# Mutating a minibinder against a bacterial lipocalin-like protein

The target is a bacterial lipocalin-like domain-containing protein: MTIKTSSSAVALGAGLLLALSACSAQPAGDASAPLDGQWRMTSLEAGGEGNYLEVPYSGQVIFDGDLFSVQASNPDVAAPDTAYTVSGYEAYYGLVDVDEDEGSFTVEVENALARDLVGQTLERRFEVEGDTLVLTPADPSEGWRVTYERLNAE

The starting binder is an 84-residue minibinder: PPITPEERELLRQMIVELVFLAFQFPQMNRFFDRLEEKAENEEDGDGLERIRARRERKSAQFAERFQEVYERLVALLEEIRRRQ

Computed backbone of the complex, before any changes:
Amino acid sequence: MTIKTSSSAVALGAGLLLALSACSAQPAGDASAPLDGQWRMTSLEAGGEGNYLEVPYSGQVIFDGDLFSVQASNPDVAAPDTAYTVSGYEAYYGLVDVDEDEGSFTVEVENALARDLVGQTLERRFEVEGDTLVLTPADPSEGWRVTYERLNAE
Amino acid sequence: PPITPEERELLRQMIVELVFLAFQFPQMNRFFDRLEEKAENEEDGDGLERIRARRERKSAQFAERFQEVYERLVALLEEIRRRQ
């Protein structure tokens, strides 16, 4: 009976257990996943239910199996840096884990323009209807909603 | 005299920016709370001080930008009112 990569598996050092960690590949994230593809931002909105205002960002998100990449741009390059942006630009990539039953995913950020994001885990809610994707934060008080259309949806 | 289309668009842009900043600031604070907590748990005193310095700089940038946009909004509204 194998135990996961947890706790001090590294302590075994030369492990016949190394393959167990590498063999934890999952079938999730194959071509059947509803999020897979390239998506172009059509709107970003700030606010909350019933009171959203459109914010003039542009952007793109890519899901390819368990790989995630996002870019977004505020045309005001003088905007203050945020948790996600530097001079109005957001860029990061990492590993995504999708929970289709909950309509949510997490991204473990591997690298980012805003360096404080590296190593963080971000959670989003999603809804896919045909070629339209809507993302919202797991915490609604963050007050954003972004809508994308699938690129090359033929 | 009515507000021109150009003035209406500028007012809209400024209001949207103020609203967006107002939502981004609490989000940024929660992000830094998590970073500081991690540095404290790892007993990384130098890292904690660097995180706090970045937090202070970014908070000041938010305040400056918010004030700048607010002042421009007030100035435009005053110009429109003076014209009436």

The target's site consists largely of loops. It includes a hydrophobic patch (L44, L53, V55, Y57), a loop running from D76 to Y84, and an acidic flank (D116, D139, E142). Two binder helices lie across it.

All structures and binding effects described here are computed, and none is measured. Each candidate is made from the best design so far, called the parent, and compared with it.

## V19F+F62K

Problem: Binder V19, on helix 1, touches target L53, while F62, on helix 2, rests on target P80 and T82. What does V19F+F62K do?

Solution: The pair is predicted to destabilize the complex severely, and no reliable binding pose emerges. Replacing a packed aromatic ring with a charge is a plausible cause, though extra bulk at 19 may contribute.

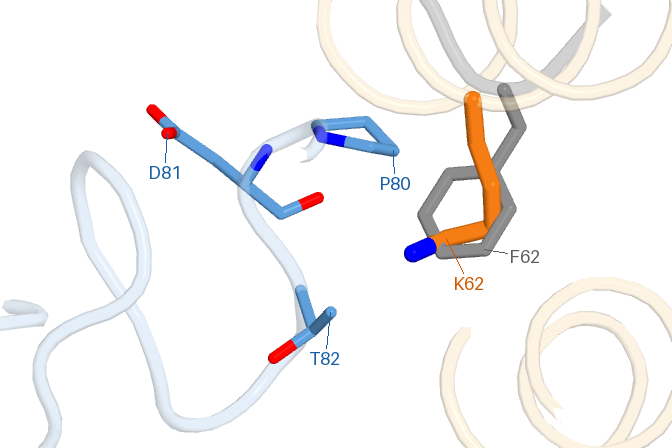
F62K laid onto the parent's pose near target P80, D81 and T82, with the old side chain gray, the new one orange and target residues blue. Dashes in these pictures mark polar contacts in a single prediction; a bond that most other predictions lack is treated as absent in the text.

## R34N

Problem: Binder R34, on helix 1, has no consistent partner on the target. Does R34N matter?

Solution: Predicted binding is essentially unchanged, so the parent stays. N34 hydrogen-bonds to target Q120, but other contacts come and go, perhaps cancelling out.

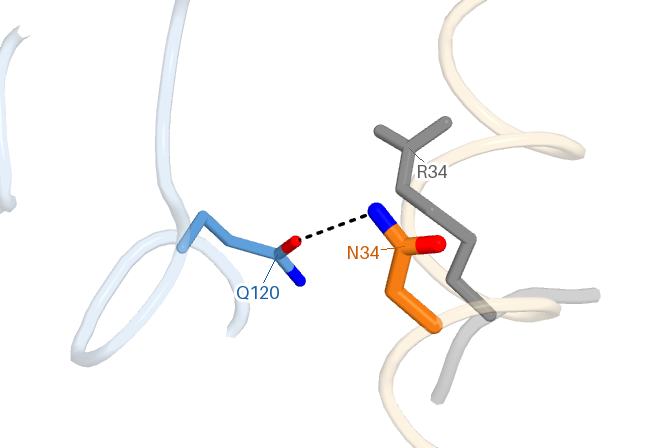
R34N beside target Q120.

## E17D+Q61F

Problem: Binder E17, on helix 1, lies near target D76, and Q61, on helix 2, grazes target P80 and D81. How does E17D+Q61F fare?

Solution: This candidate is expected to be a weaker binder, and its placement is uncertain. Aspartate keeps a negative charge at 17, while phenylalanine may crowd the target's loop.

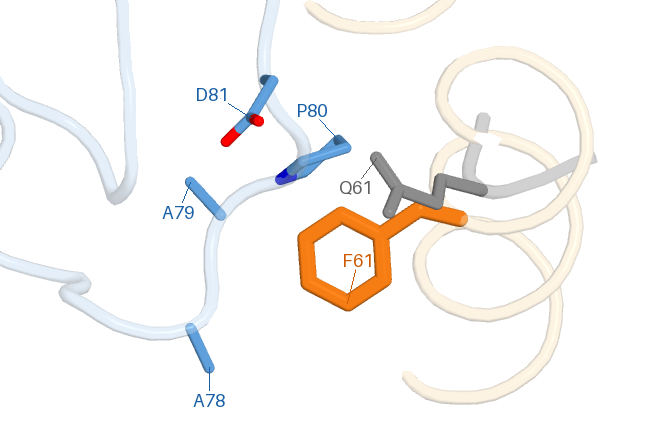
Q61F with target A78 through D81.

## Q24E+F31W

Problem: On helix 1, binder Q24 brushes target T82, and F31 sits against target A83, D116, L117 and Q120. What follows from Q24E+F31W?

Solution: The result is a large predicted loss, with no dependable pose. Tryptophan may be too big here, or the acidic surface may repel the added glutamate.

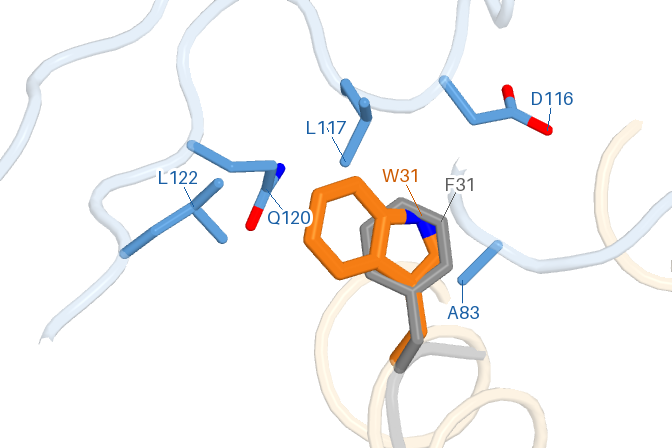
F31W laid onto the parent's pose among target A83, D116, L117 and Q120.

## V19A+F20Y

Problem: Binder V19 meets target L53, and its neighbour F20 covers target L44, A46, V55 and Y57. What about V19A+F20Y?

Solution: The pair is expected neither to help nor to hurt, and is not kept. A19 nearly loses target L53 and Y20 loses L44. The pose shifts, however, and binder Q61 hydrogen-bonds to the target's D81 backbone, which may compensate.

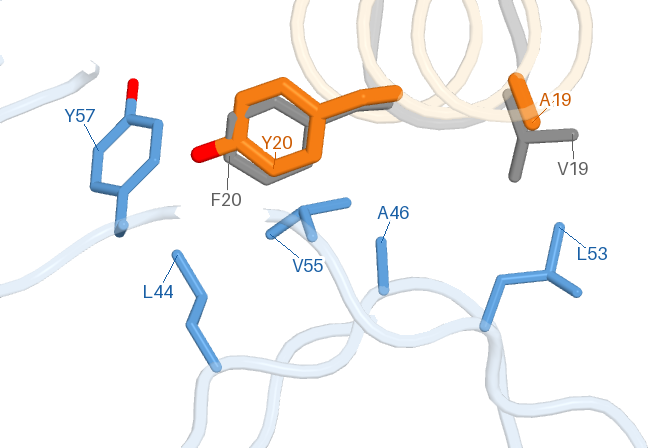
V19A+F20Y against target L44, A46, L53, V55 and Y57.

## E17K

Problem: Binder E17 sits close to target D76. What happens when E17K reverses its charge?

Solution: E17K is predicted to stabilize the complex greatly, and this candidate becomes the parent. K17 rests against target D76, and in the shifted pose binder F23 reaches target A46 and E142. The likely reason is that attraction replaces repulsion between two acids.

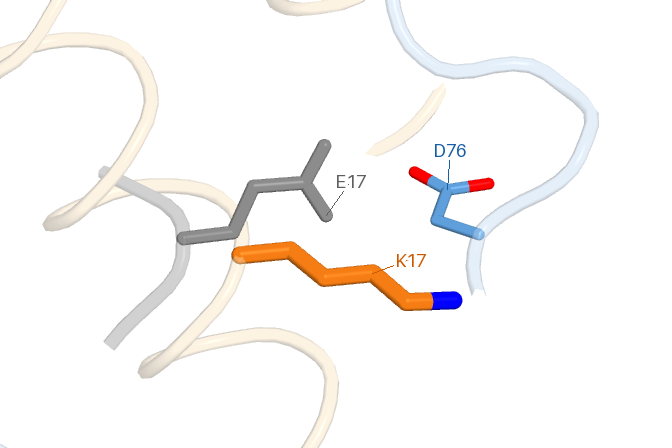
E17K beside target D76.

## F31N+Q61H

Problem: Binder F31 now touches target A83, D116 and L117, while Q61 lies on target P80 and D81, hydrogen-bonding to the latter's backbone. What does F31N+Q61H bring?

Solution: It is expected to hurt badly. N31 keeps target A83 and hydrogen-bonds to Q120 but leaves D116 and L117, and H61 retains only target P80. Lost packing, the lost backbone bond or both could be responsible.

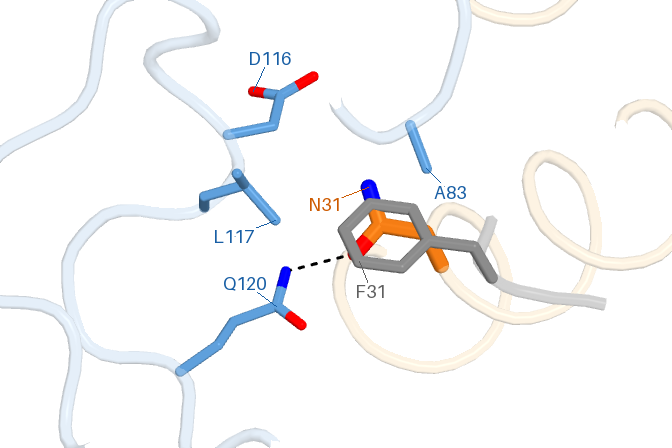
F31N with target A83, D116, L117 and Q120.

## F31Q+R65Y

Problem: Binder F31 has those same partners, and R65, on helix 2, forms a salt bridge with target D76 while touching A78 and P80. How does F31Q+R65Y compare?

Solution: This is a predicted gain, and both mutations carry forward. Y65 hydrogen-bonds to target D76 and lies along A78, A79 and P80, while binder K17 now forms a salt bridge with that aspartate. Q31 makes only glancing contact. The fit around tyrosine may explain the gain, but neither mutation is tested alone.

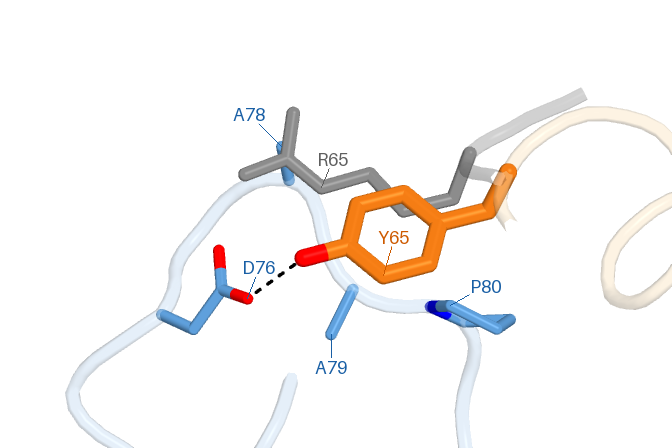
R65Y with target D76, A78, A79 and P80.

## Q27V+Q61A

Problem: Binder Q27, on helix 1, touches target E142 and hydrogen-bonds to its backbone, while Q61 now just skims target P80. What comes of Q27V+Q61A?

Solution: The candidate is expected to be a stronger binder and becomes the parent. V27 nestles against target Y84 and E142, A61 still skims target P80, and binder Q31 gains a hydrogen bond to the target's A83 backbone. Compact nonpolar side chains may let the helices settle better, though either mutation could be responsible.

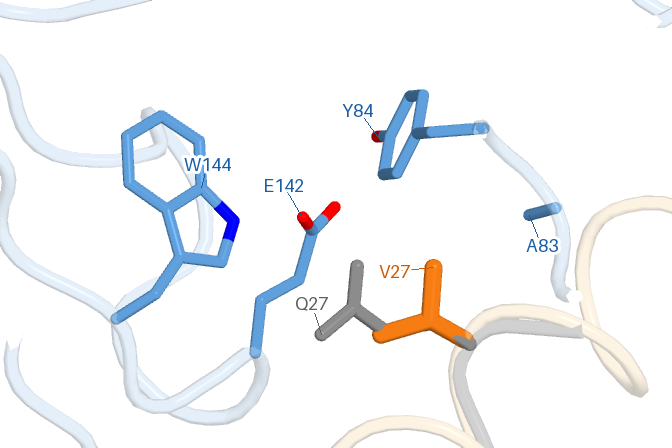
Q27V among target A83, Y84, E142 and W144.

## V19P+Y65F

Problem: Binder V19 contacts target L53, and Y65 lines the target's loop with a hydrogen bond to D76. What is the effect of V19P+Y65F?

Solution: A much weaker binder is expected. Both positions keep their packing partners, but F65 lacks the hydroxyl that bonds to target D76. Proline may also strain helix 1, since it cannot donate a backbone hydrogen bond.

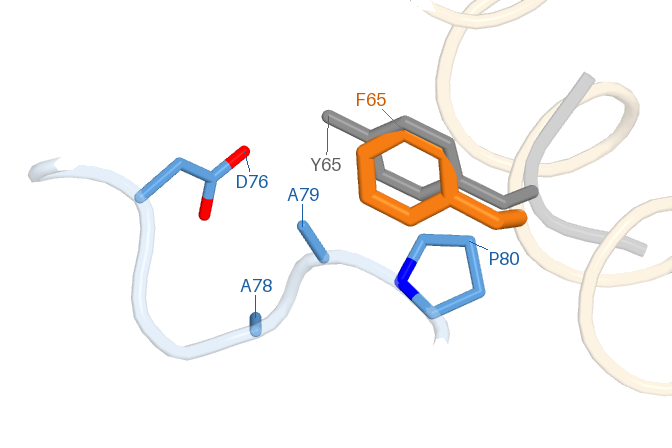
Y65F beside target D76, A78, A79 and P80.

## L35I

Problem: Binder L35, on helix 1, leans on target D116. Does moving its branch point with L35I matter?

Solution: The prediction hardly moves, and L35 stays. Isoleucine touches the same target residue, suggesting that either shape fits.

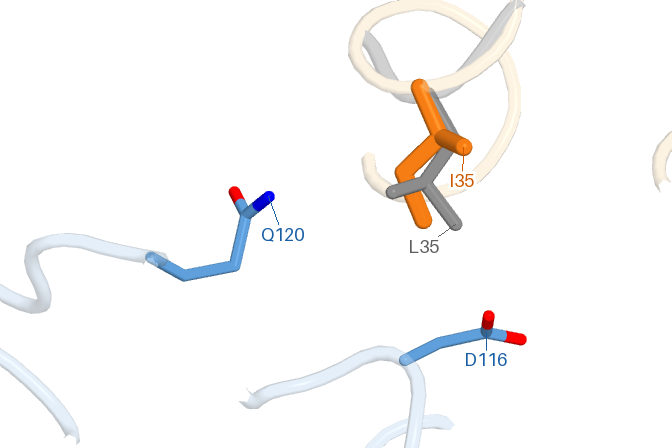
L35I near target D116 and Q120.

## V16Y

Problem: Binder V16, on helix 1, touches target L53 and V55. What does the larger side chain of V16Y do?

Solution: Predicted binding stays level, so the parent remains. Y16 keeps target V55 and exchanges L53 for P56, apparently an even trade.

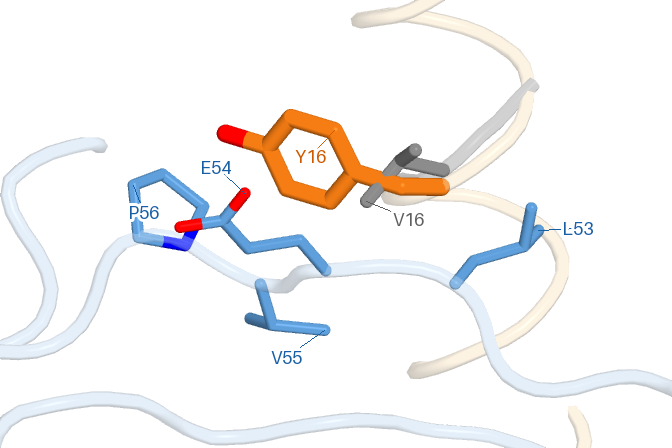
V16Y with target L53 through P56.

## K17R

Problem: Binder K17 forms a salt bridge with target D76. How does K17R compare?

Solution: No real change is predicted, and lysine stays. Arginine preserves the bridge and adds packing, which suggests that positive charge matters more here than shape.

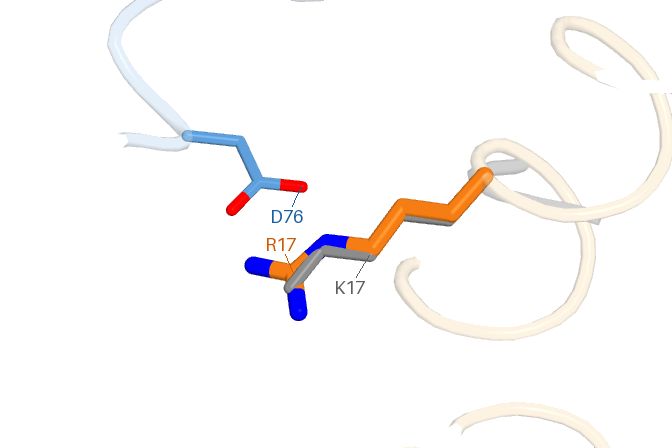
K17R beside target D76.

## Q31E+A61M

Problem: Binder Q31 touches target A83 and bonds to its backbone, while A61 grazes target P80. Where does Q31E+A61M lead?

Solution: The pair is predicted to destabilize the complex. E31 trades target A83 for a hydrogen bond to Q120, and M61 adds no firm contact. The missing backbone bond, or an acid near target D116, may be the cost.

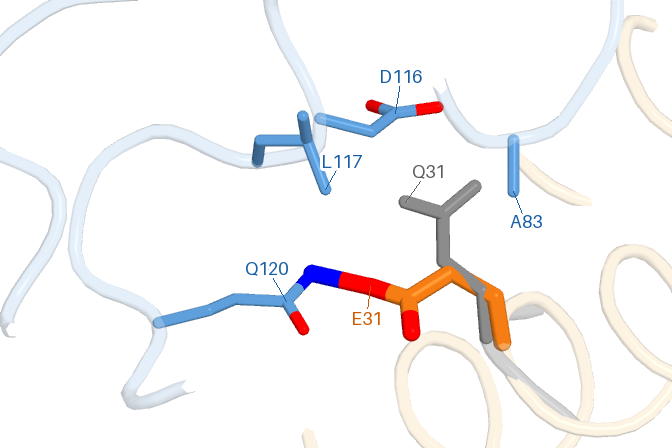
Q31E among target A83, D116, L117 and Q120.

## K58F+Y65H

Problem: On helix 2, binder K58 touches target D81 and hydrogen-bonds to the T82 backbone, while binder Y65 engages target D76 and A78 through P80. What does K58F+Y65H yield?

Solution: The predicted loss is large, and the binder cannot be placed reliably. Phenylalanine lacks lysine's charge and hydrogen-bond donor, and histidine has less reach than tyrosine, so both holds on the loop may suffer.

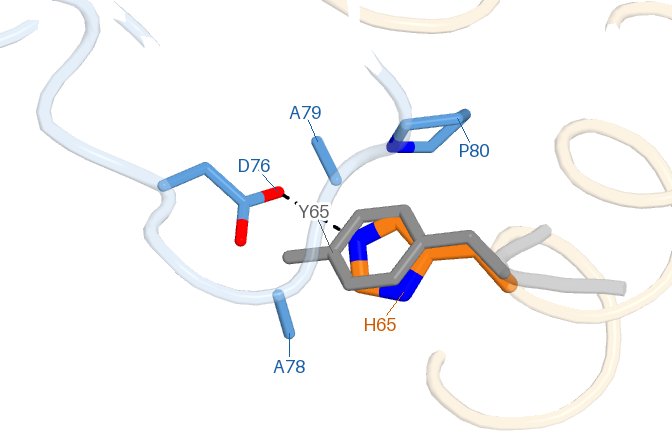
Y65H with target D76, A78, A79 and P80.

## Q31R+K58L

Problem: Binder Q31 and K58 hydrogen-bond to the target's backbone at A83 and T82, respectively. How does Q31R+K58L fare?

Solution: It is expected to hurt substantially. R31 touches target A83, Y84 and L117 and hydrogen-bonds to Y84 and Q120, while L58 rests on target D81 and T82. Both backbone bonds disappear, which may outweigh the new contacts.

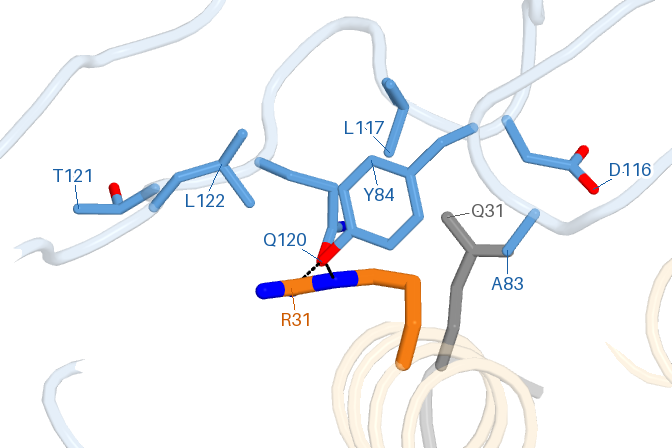
Q31R among target A83, Y84, L117 and Q120.

## The final design: E17K+Q27V+F31Q+Q61A+R65Y

The best design overall is: PPITPEERELLRQMIVKLVFLAFQFPVMNRQFDRLEEKAENEEDGDGLERIRARRERKSAAFAEYFQEVYERLVALLEEIRRRQ

It is expected to be a much stronger binder than the starting design, and its interface is modelled with confidence.

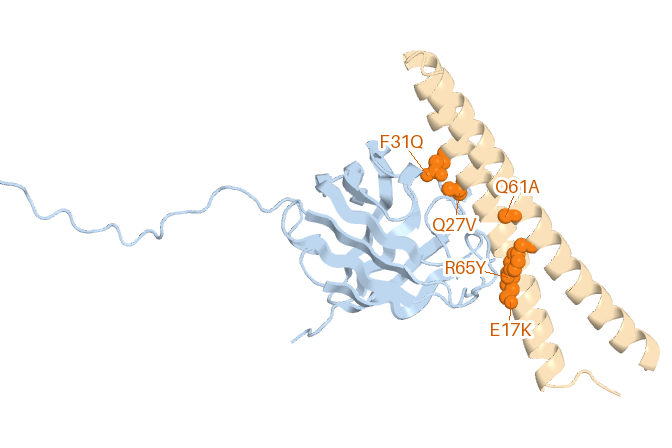
The final complex, with the target pale blue, the binder pale orange and side chains that differ from the start as orange spheres.

## What this target wants

The clearest predicted preference is for a positive charge at binder position 17, facing target D76, where lysine and arginine serve about equally. Along the same target loop, the predictions favor keeping binder K58, F62 and Y65, which combine hydrogen bonding with aromatic packing. They also favor valine at 27, glutamine at 31 and a small residue at 61. Apart from position 17, these preferences rest on paired mutations and are less certain.

Binder V16, V19 and F20 cover the target's hydrophobic patch and tolerate some variation, as does L35 at target D116.

The predictions argue against an acid at binder position 17. More tentatively, they disfavor proline or phenylalanine at 19, a charge at 31, bulky replacements at 61, and giving up hydrogen bonds to the target's backbone. New contacts need not compensate: no candidate that adds a hydrogen bond to target Q120 shows a predicted gain.